# Designing a minibinder against an FCD domain-containing protein

Target sequence: MRQRQMRQPRLAEMVSDDLREEILAGRLRQGESLPRQEDLMARFNVSGPSVREALRILETEGLVTVRRGNVGGGTVHLPTSARVAYTLALVLEAERAPLTDLGSAVLELEPICAALCAGREDRSATVVPALRDVLAEQREMTGDTPAFNHAARRFHEVLVDGCGNATLALVVGGLEQVWSRHEEEWVREASAAGAQTAQEAFDAGLRDHEKLVDAIEAGDAARAARIASRHLDATQRYTGREDAARRVRSRLVR

Starting binder sequence: SSVYEEDEFEDLKAILRAERKKSVKLKKKTKDKKDKKLLGKIIKTIDKILAGDKEAFEKLLDLIAELGKRVRGYGPGSELRTQYYNLLNIFIQ

Modelled complex:
Amino acid sequence: MRQRQMRQPRLAEMVSDDLREEILAGRLRQGESLPRQEDLMARFNVSGPSVREALRILETEGLVTVRRGNVGGGTVHLPTSARVAYTLALVLEAERAPLTDLGSAVLELEPICAALCAGREDRSATVVPALRDVLAEQREMTGDTPAFNHAARRFHEVLVDGCGNATLALVVGGLEQVWSRHEEEWVREASAAGAQTAQEAFDAGLRDHEKLVDAIEAGDAARAARIASRHLDATQRYTGREDAARRVRSRLVR
Amino acid sequence: SSVYEEDEFEDLKAILRAERKKSVKLKKKTKDKKDKKLLGKIIKTIDKILAGDKEAFEKLLDLIAELGKRVRGYGPGSELRTQYYNLLNIFIQ
């Protein structure tokens, strides 16, 4: 059907709509280069400005990356929980959300992800090895509080990503990432103040994560949820007293 | 606190023993009467927890928050401010 009487902005939308469909259908894969601008101009019978606008639309949507100074076009990126995390942080900051609201949401939701990990039939071949790898990395960071905390946050990221429900992994993963950036900022503040973590605290953190992985491997969903919940609740009791005035800050996420 | 299992409580007690040592040493160096008294209350509350009083956890958290208000205006080189962050780190793992 010919597209007569369409306005110029709709030409860019036609190009972006077609490319979006190819990306989401998997015909343009993660990390692939998009067709060159010249090829897109010919394919759609549109101007260079229309192609550039279409790529800008896709970049705003988080589906491509266009590099400054690179005229080869864009690279495909599938949306991730990192994109969701930044948008959540922007909205929460604009709403002037207390950090405790975010912490309460993670406390309610992440234990569900832990239970789901334990319920996976393929857990011993998938999520359990991934968690044990990060736990081994965390163990190597004993004595370095910022590095240890960073590895601990990666453990929670892997836990949520591995729950087997893509929708929960996306939403809870976004919230968990916003939370982790604020926790890392606290650790950085403490390190700048000369705080030193007792060896016993490193050991306890490792033991908590070891118990959680063991419960998941055993398929003990209720125990996995309880362990995750008690760990997160301890952090929340601190937040509720020290930082009740603190707000979500989007710049920590990006 | 009612949220801790017995093995988690034993881990917390081990951490608290280490932080108690630091707090005792700092109390001896501390000249400000209010700060010295607050460290004394923190030490006593830790002792209650170590003796098995799980309900003293809430009081400990309140005392740490009070210390935070005291040290807010102190410089980054203040040992009391450093100990405040050490105590907060108990709850970040």

The binder has 93 residues, and every residue numbered above that belongs to the target, an FCD domain-containing protein. Binder helix 1 lies along target E200 to K211, helix 3 faces R237 and R241, and helix 4 meets Y238 and the stretch from V187 to Q196. All structures and binding outcomes here are computed, not measured.

## Helix 3 and target R241

Binder L61 rests against target R237 and R241. Does L61W make a stronger binder, a weaker one, or no difference?

Prediction: A weaker binder. The candidate has no reliable bound pose, but tryptophan may be too bulky for this spot. The start remains the running best.

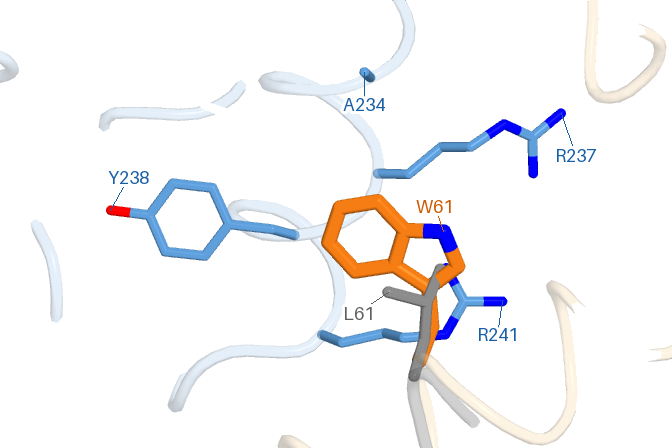
L61W near target R237, Y238 and R241, with the old side chain gray, the new one orange and target residues blue. Each close-up shows one of several predicted models, with close polar atoms joined by dashes; the text goes by what most predictions agree on, which may be fewer bonds.

Binder D62 forms a salt bridge with target R241. Does D62G give better affinity than the running best?

Prediction: No, about equal affinity, so the edit is not kept. Glycine makes no lasting contact. The bridge may be dispensable because binder E58 also pairs with R241.

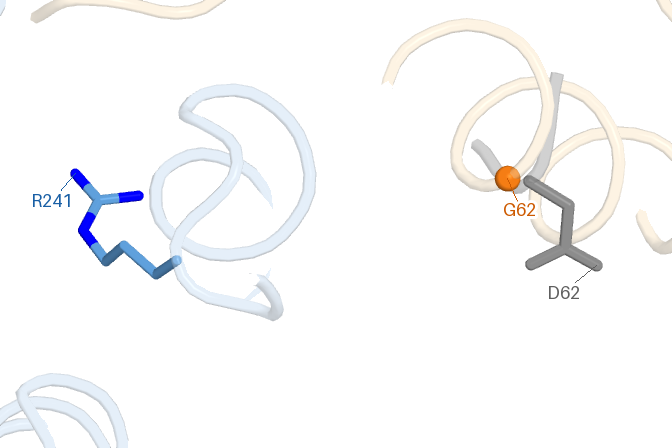
D62G beside target R241.

## Helix 1 and the N-terminal loop

Binder A18 only grazes target A198 and E200. How does A18V change binding?

Prediction: It boosts binding, and this candidate becomes the running best. Valine settles against A198, probably filling space that alanine leaves open. Elsewhere, binder E5 gains a salt bridge with K211.

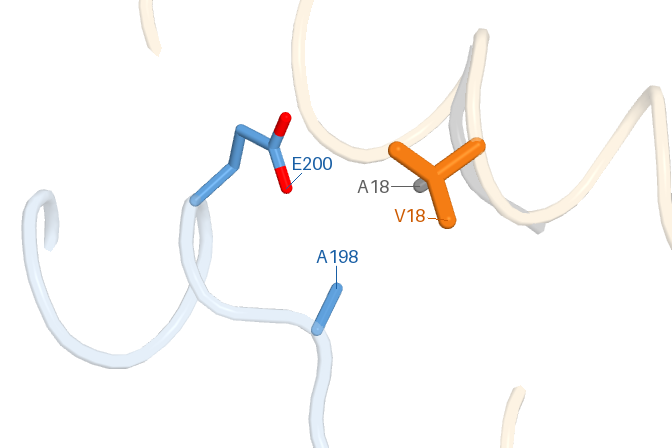
A18V beside target A198 and E200.

Binder E5 now pairs with target K211. Is the E5W candidate stronger or weaker than the running best?

Prediction: Neither, and E5 stays. Tryptophan leans on I227, binder Y84 gains a hydrogen bond to Y238, and F91 shifts from Y238 to A234. The new contacts may offset the lost salt bridge.

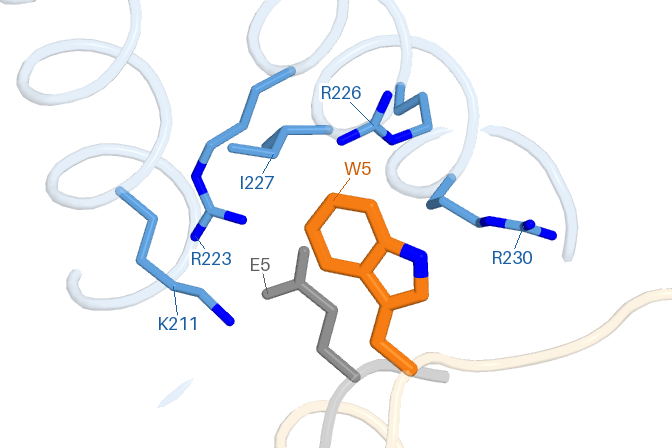
E5W among target K211, R226, I227 and R230.

Binder D11 lies against target A204 and R207, forming a salt bridge with the latter. Should D11T be avoided?

Prediction: Yes, binding drops. Threonine keeps only the A204 contact, and binder K22 loses its hydrogen bond to the Q196 backbone. Removing the negative charge beside R207 is the likely cost.

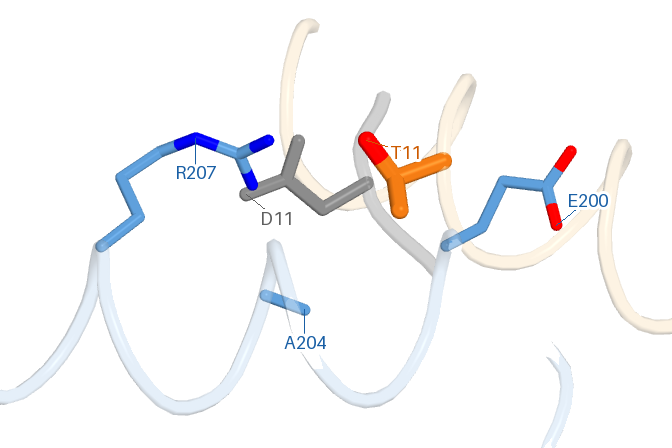
D11T near target E200, A204 and R207.

## Across the helical face

Binder Y85 covers target E189, A190 and A193. What outcome would you anticipate from Y85V?

Prediction: A large decline, with no dependable placement on the target. Valine is probably too short to replace the aromatic ring, and its branched shape is less suited to a helix.

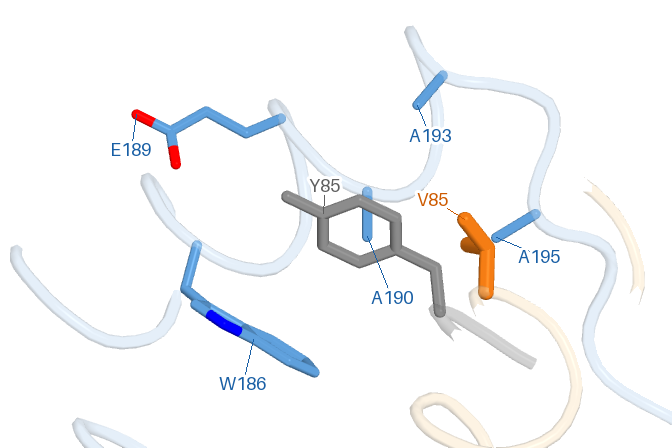
Y85V near target E189, A190 and A193.

Binder F57 makes only glancing contact with target R237. Does F57I count as stronger, weaker or unchanged?

Prediction: Stronger, and it joins A18V in the running best. Isoleucine has no persistent target contact. Binder Y84 gains a hydrogen bond to Y238, while F91 leaves Y238 and gains a backbone-to-backbone hydrogen bond with T235. The benefit may be indirect, since contacts at position 57 do not explain it.

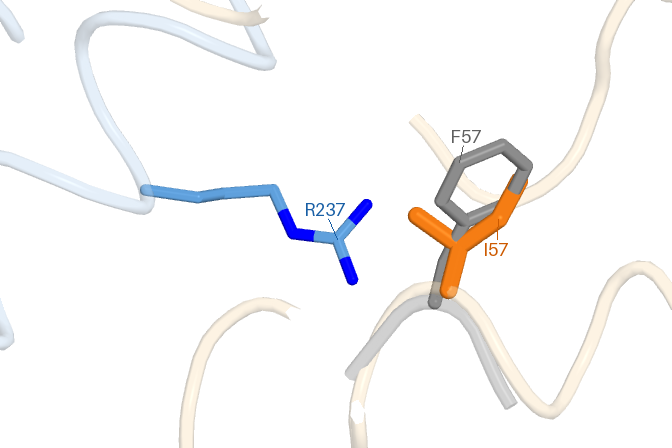
F57I beside target R237.

Binder N86 touches target A195 and hydrogen-bonds to the Q196 backbone. Does N86V improve affinity over the running best?

Prediction: No, affinity is far poorer, and the bound arrangement is uncertain. Valine's side chain cannot form hydrogen bonds, so the binder probably loses an anchor on this target loop.

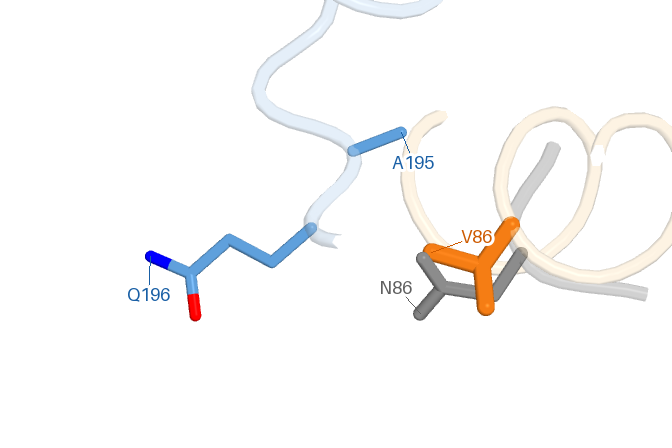
N86V beside target A195 and Q196.

Binder I15 nestles against target E200 and A201. What does I15N do to binding?

Prediction: It erodes binding severely, and no trustworthy pose emerges. A polar amide is likely a poor substitute for isoleucine against alanine and the carbon portion of glutamate.

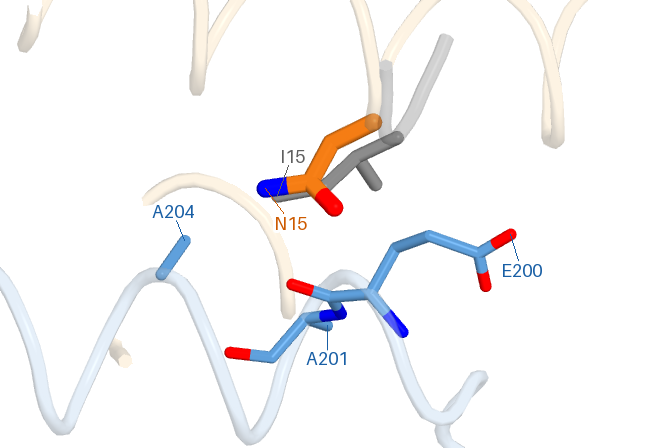
I15N near target E200, A201 and A204.

## The rim of the interface

Binder R72 just brushes target D243. Is the R72K candidate a stronger or weaker binder than the running best?

Prediction: About on par, so R72 stays. Lysine preserves the charge without holding a target contact. Binder E5 trades R230 for R226, and Y84 packs against Y238.

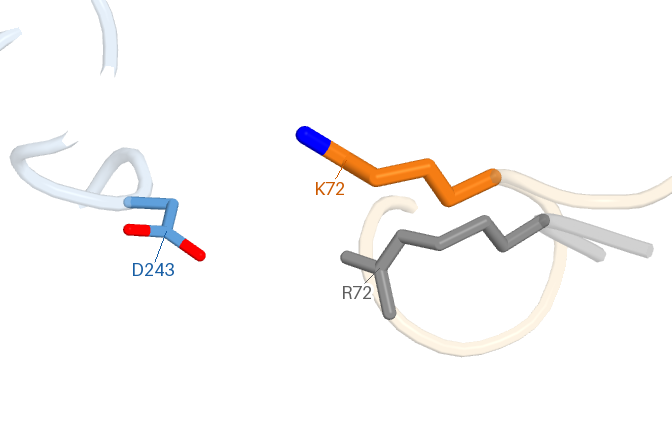
R72K beside target D243.

R72Y puts an aromatic ring in place of that same arginine near D243. Should it be avoided?

Prediction: Yes, binding falls. Tyrosine also has no stable target contact, so contacts do not explain the difference. Because lysine is tolerated, positive charge may matter here.

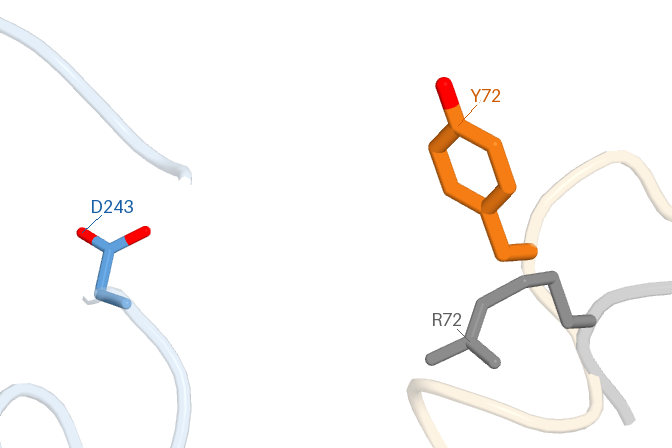
R72Y beside target D243.

Binder Y4 lightly touches target R230 and A234. What would you expect from Y4W?

Prediction: Essentially no change, and the edit is set aside. Tryptophan lies against R230, and binder D62 packs against R241. However, E5 loses its packing and salt bridge with R230, perhaps cancelling the gains.

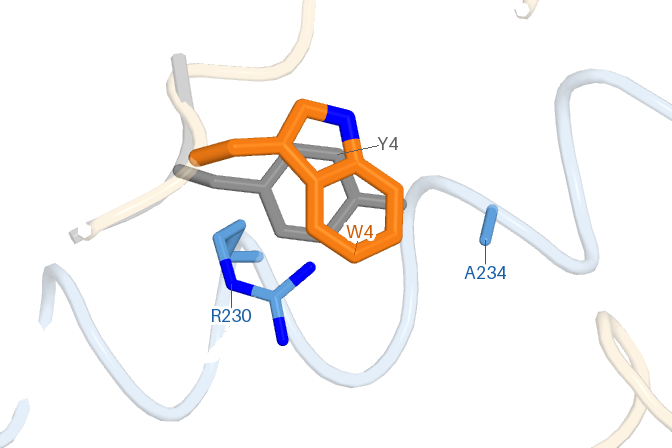
Y4W near target R230 and A234.

## Helix 4 and target A190

Binder N89 scarcely reaches target A190 and A195. Is binding with N89L stronger, weaker or unchanged?

Prediction: Much stronger, and the edit enters the running best. Leucine packs against A190, and this nonpolar surface probably suits it better than it does an amide. Farther off, binder Y4 meets R230 while E5 moves from R230 to R226, and D11 no longer sits close to the like-charged D208.

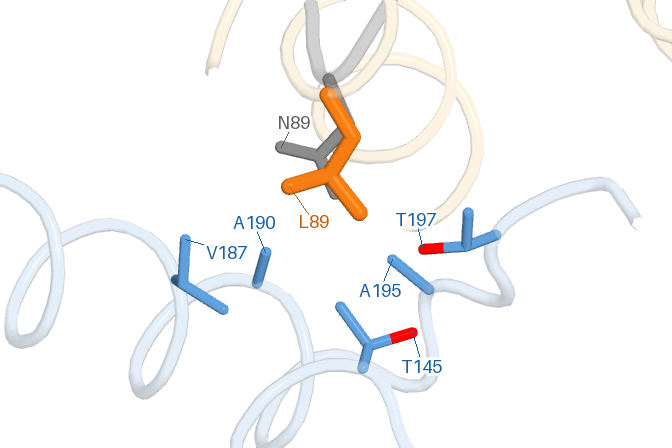
N89L among target T145, V187, A190 and A195.

## Around target D208

Binder E8 forms salt bridges with target K211, R226 and R230, but also sits near the acidic D208. Does E8Q give better affinity than the running best?

Prediction: No, roughly equal affinity, so E8 stays. Glutamine still packs against R230 and hydrogen-bonds to it, while binder E5 loses its R223 bridge and R226 packing. Reduced repulsion from D208 may balance the lost attraction.

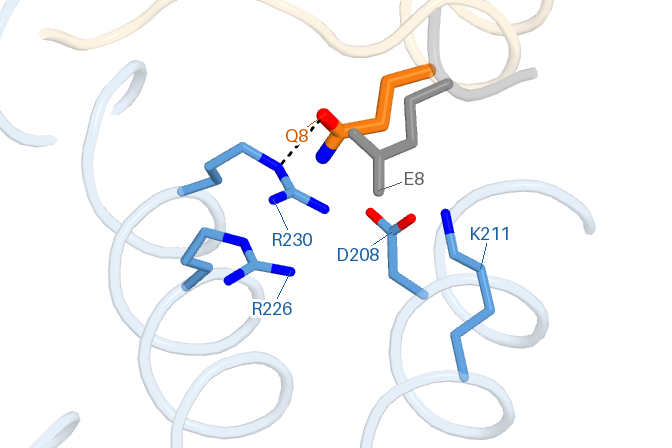
E8Q among target D208, K211, R226 and R230.

Binder Q93 skims target F148, N149, R153, E183, H231 and T235. How does Q93V affect binding?

Prediction: It leaves binding about as is and is not kept. Valine contacts F148, but binder F91 loses its backbone-to-backbone bond with T235, possibly an even trade.

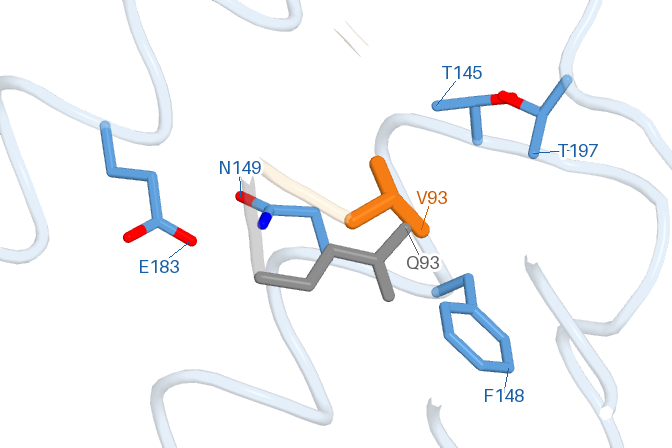
Q93V near target F148, N149 and E183.

Q93R gives that same loosely held position a positive side chain. Is this candidate stronger or weaker than the running best?

Prediction: Neither, and Q93 stays. Arginine forms a salt bridge with D208 and rests on H231. Binder L89 reaches T145, E5 returns from R226 to R230, and Y4 loses R230. Contacts from a flexible chain end may add little overall.

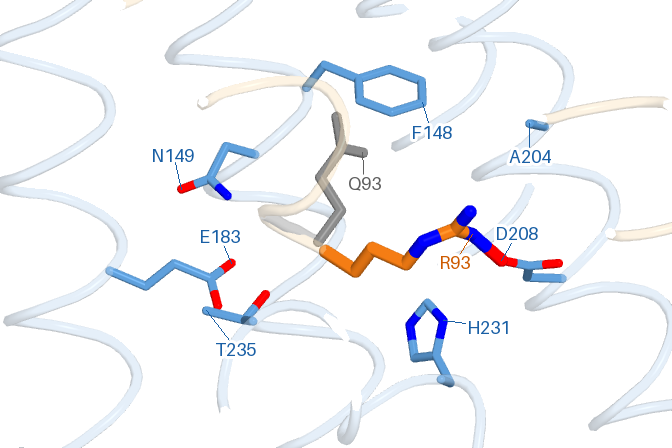
Q93R near target D208, H231 and T235.

## The whole interface

The best design carries A18V, F57I and N89L. It is predicted to bind far better than the start, with a confidently modelled interface.

Its sequence: SSVYEEDEFEDLKAILRVERKKSVKLKKKTKDKKDKKLLGKIIKTIDKILAGDKEAIEKLLDLIAELGKRVRGYGPGSELRTQYYNLLLIFIQ

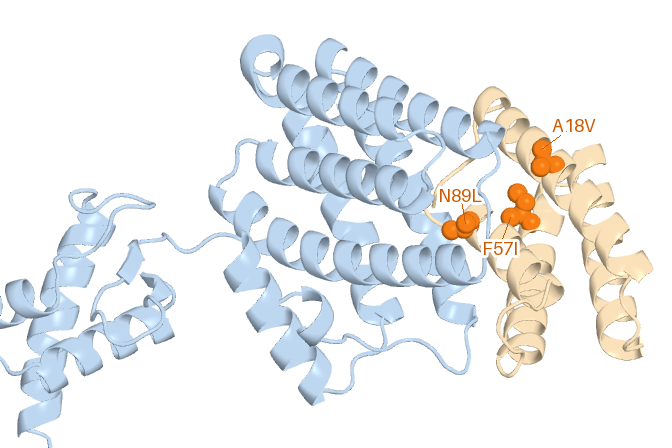
The final complex, with the target pale blue, the binder pale orange and the side chains changed by A18V, F57I and N89L as orange spheres.

What does this target want from a binder? The predictions favor hydrophobic side chains against its alanines: I15 on A201, V18 on A198, L89 on A190, and the Y85 ring across A190 and A193. They also favor two polar anchors, the N86 amide at the Q196 backbone and acidic D11 at R207. Isoleucine is preferred to phenylalanine at position 57, apparently for indirect reasons.

The predictions disfavor valine at 85 or 86, asparagine at 15, threonine at 11, and the aromatic replacements tried at 61 and 72. Positions 4, 5, 8, 62 and 93 tolerate the edits tried, and position 72 accepts either arginine or lysine, but none of those changes improves predicted binding.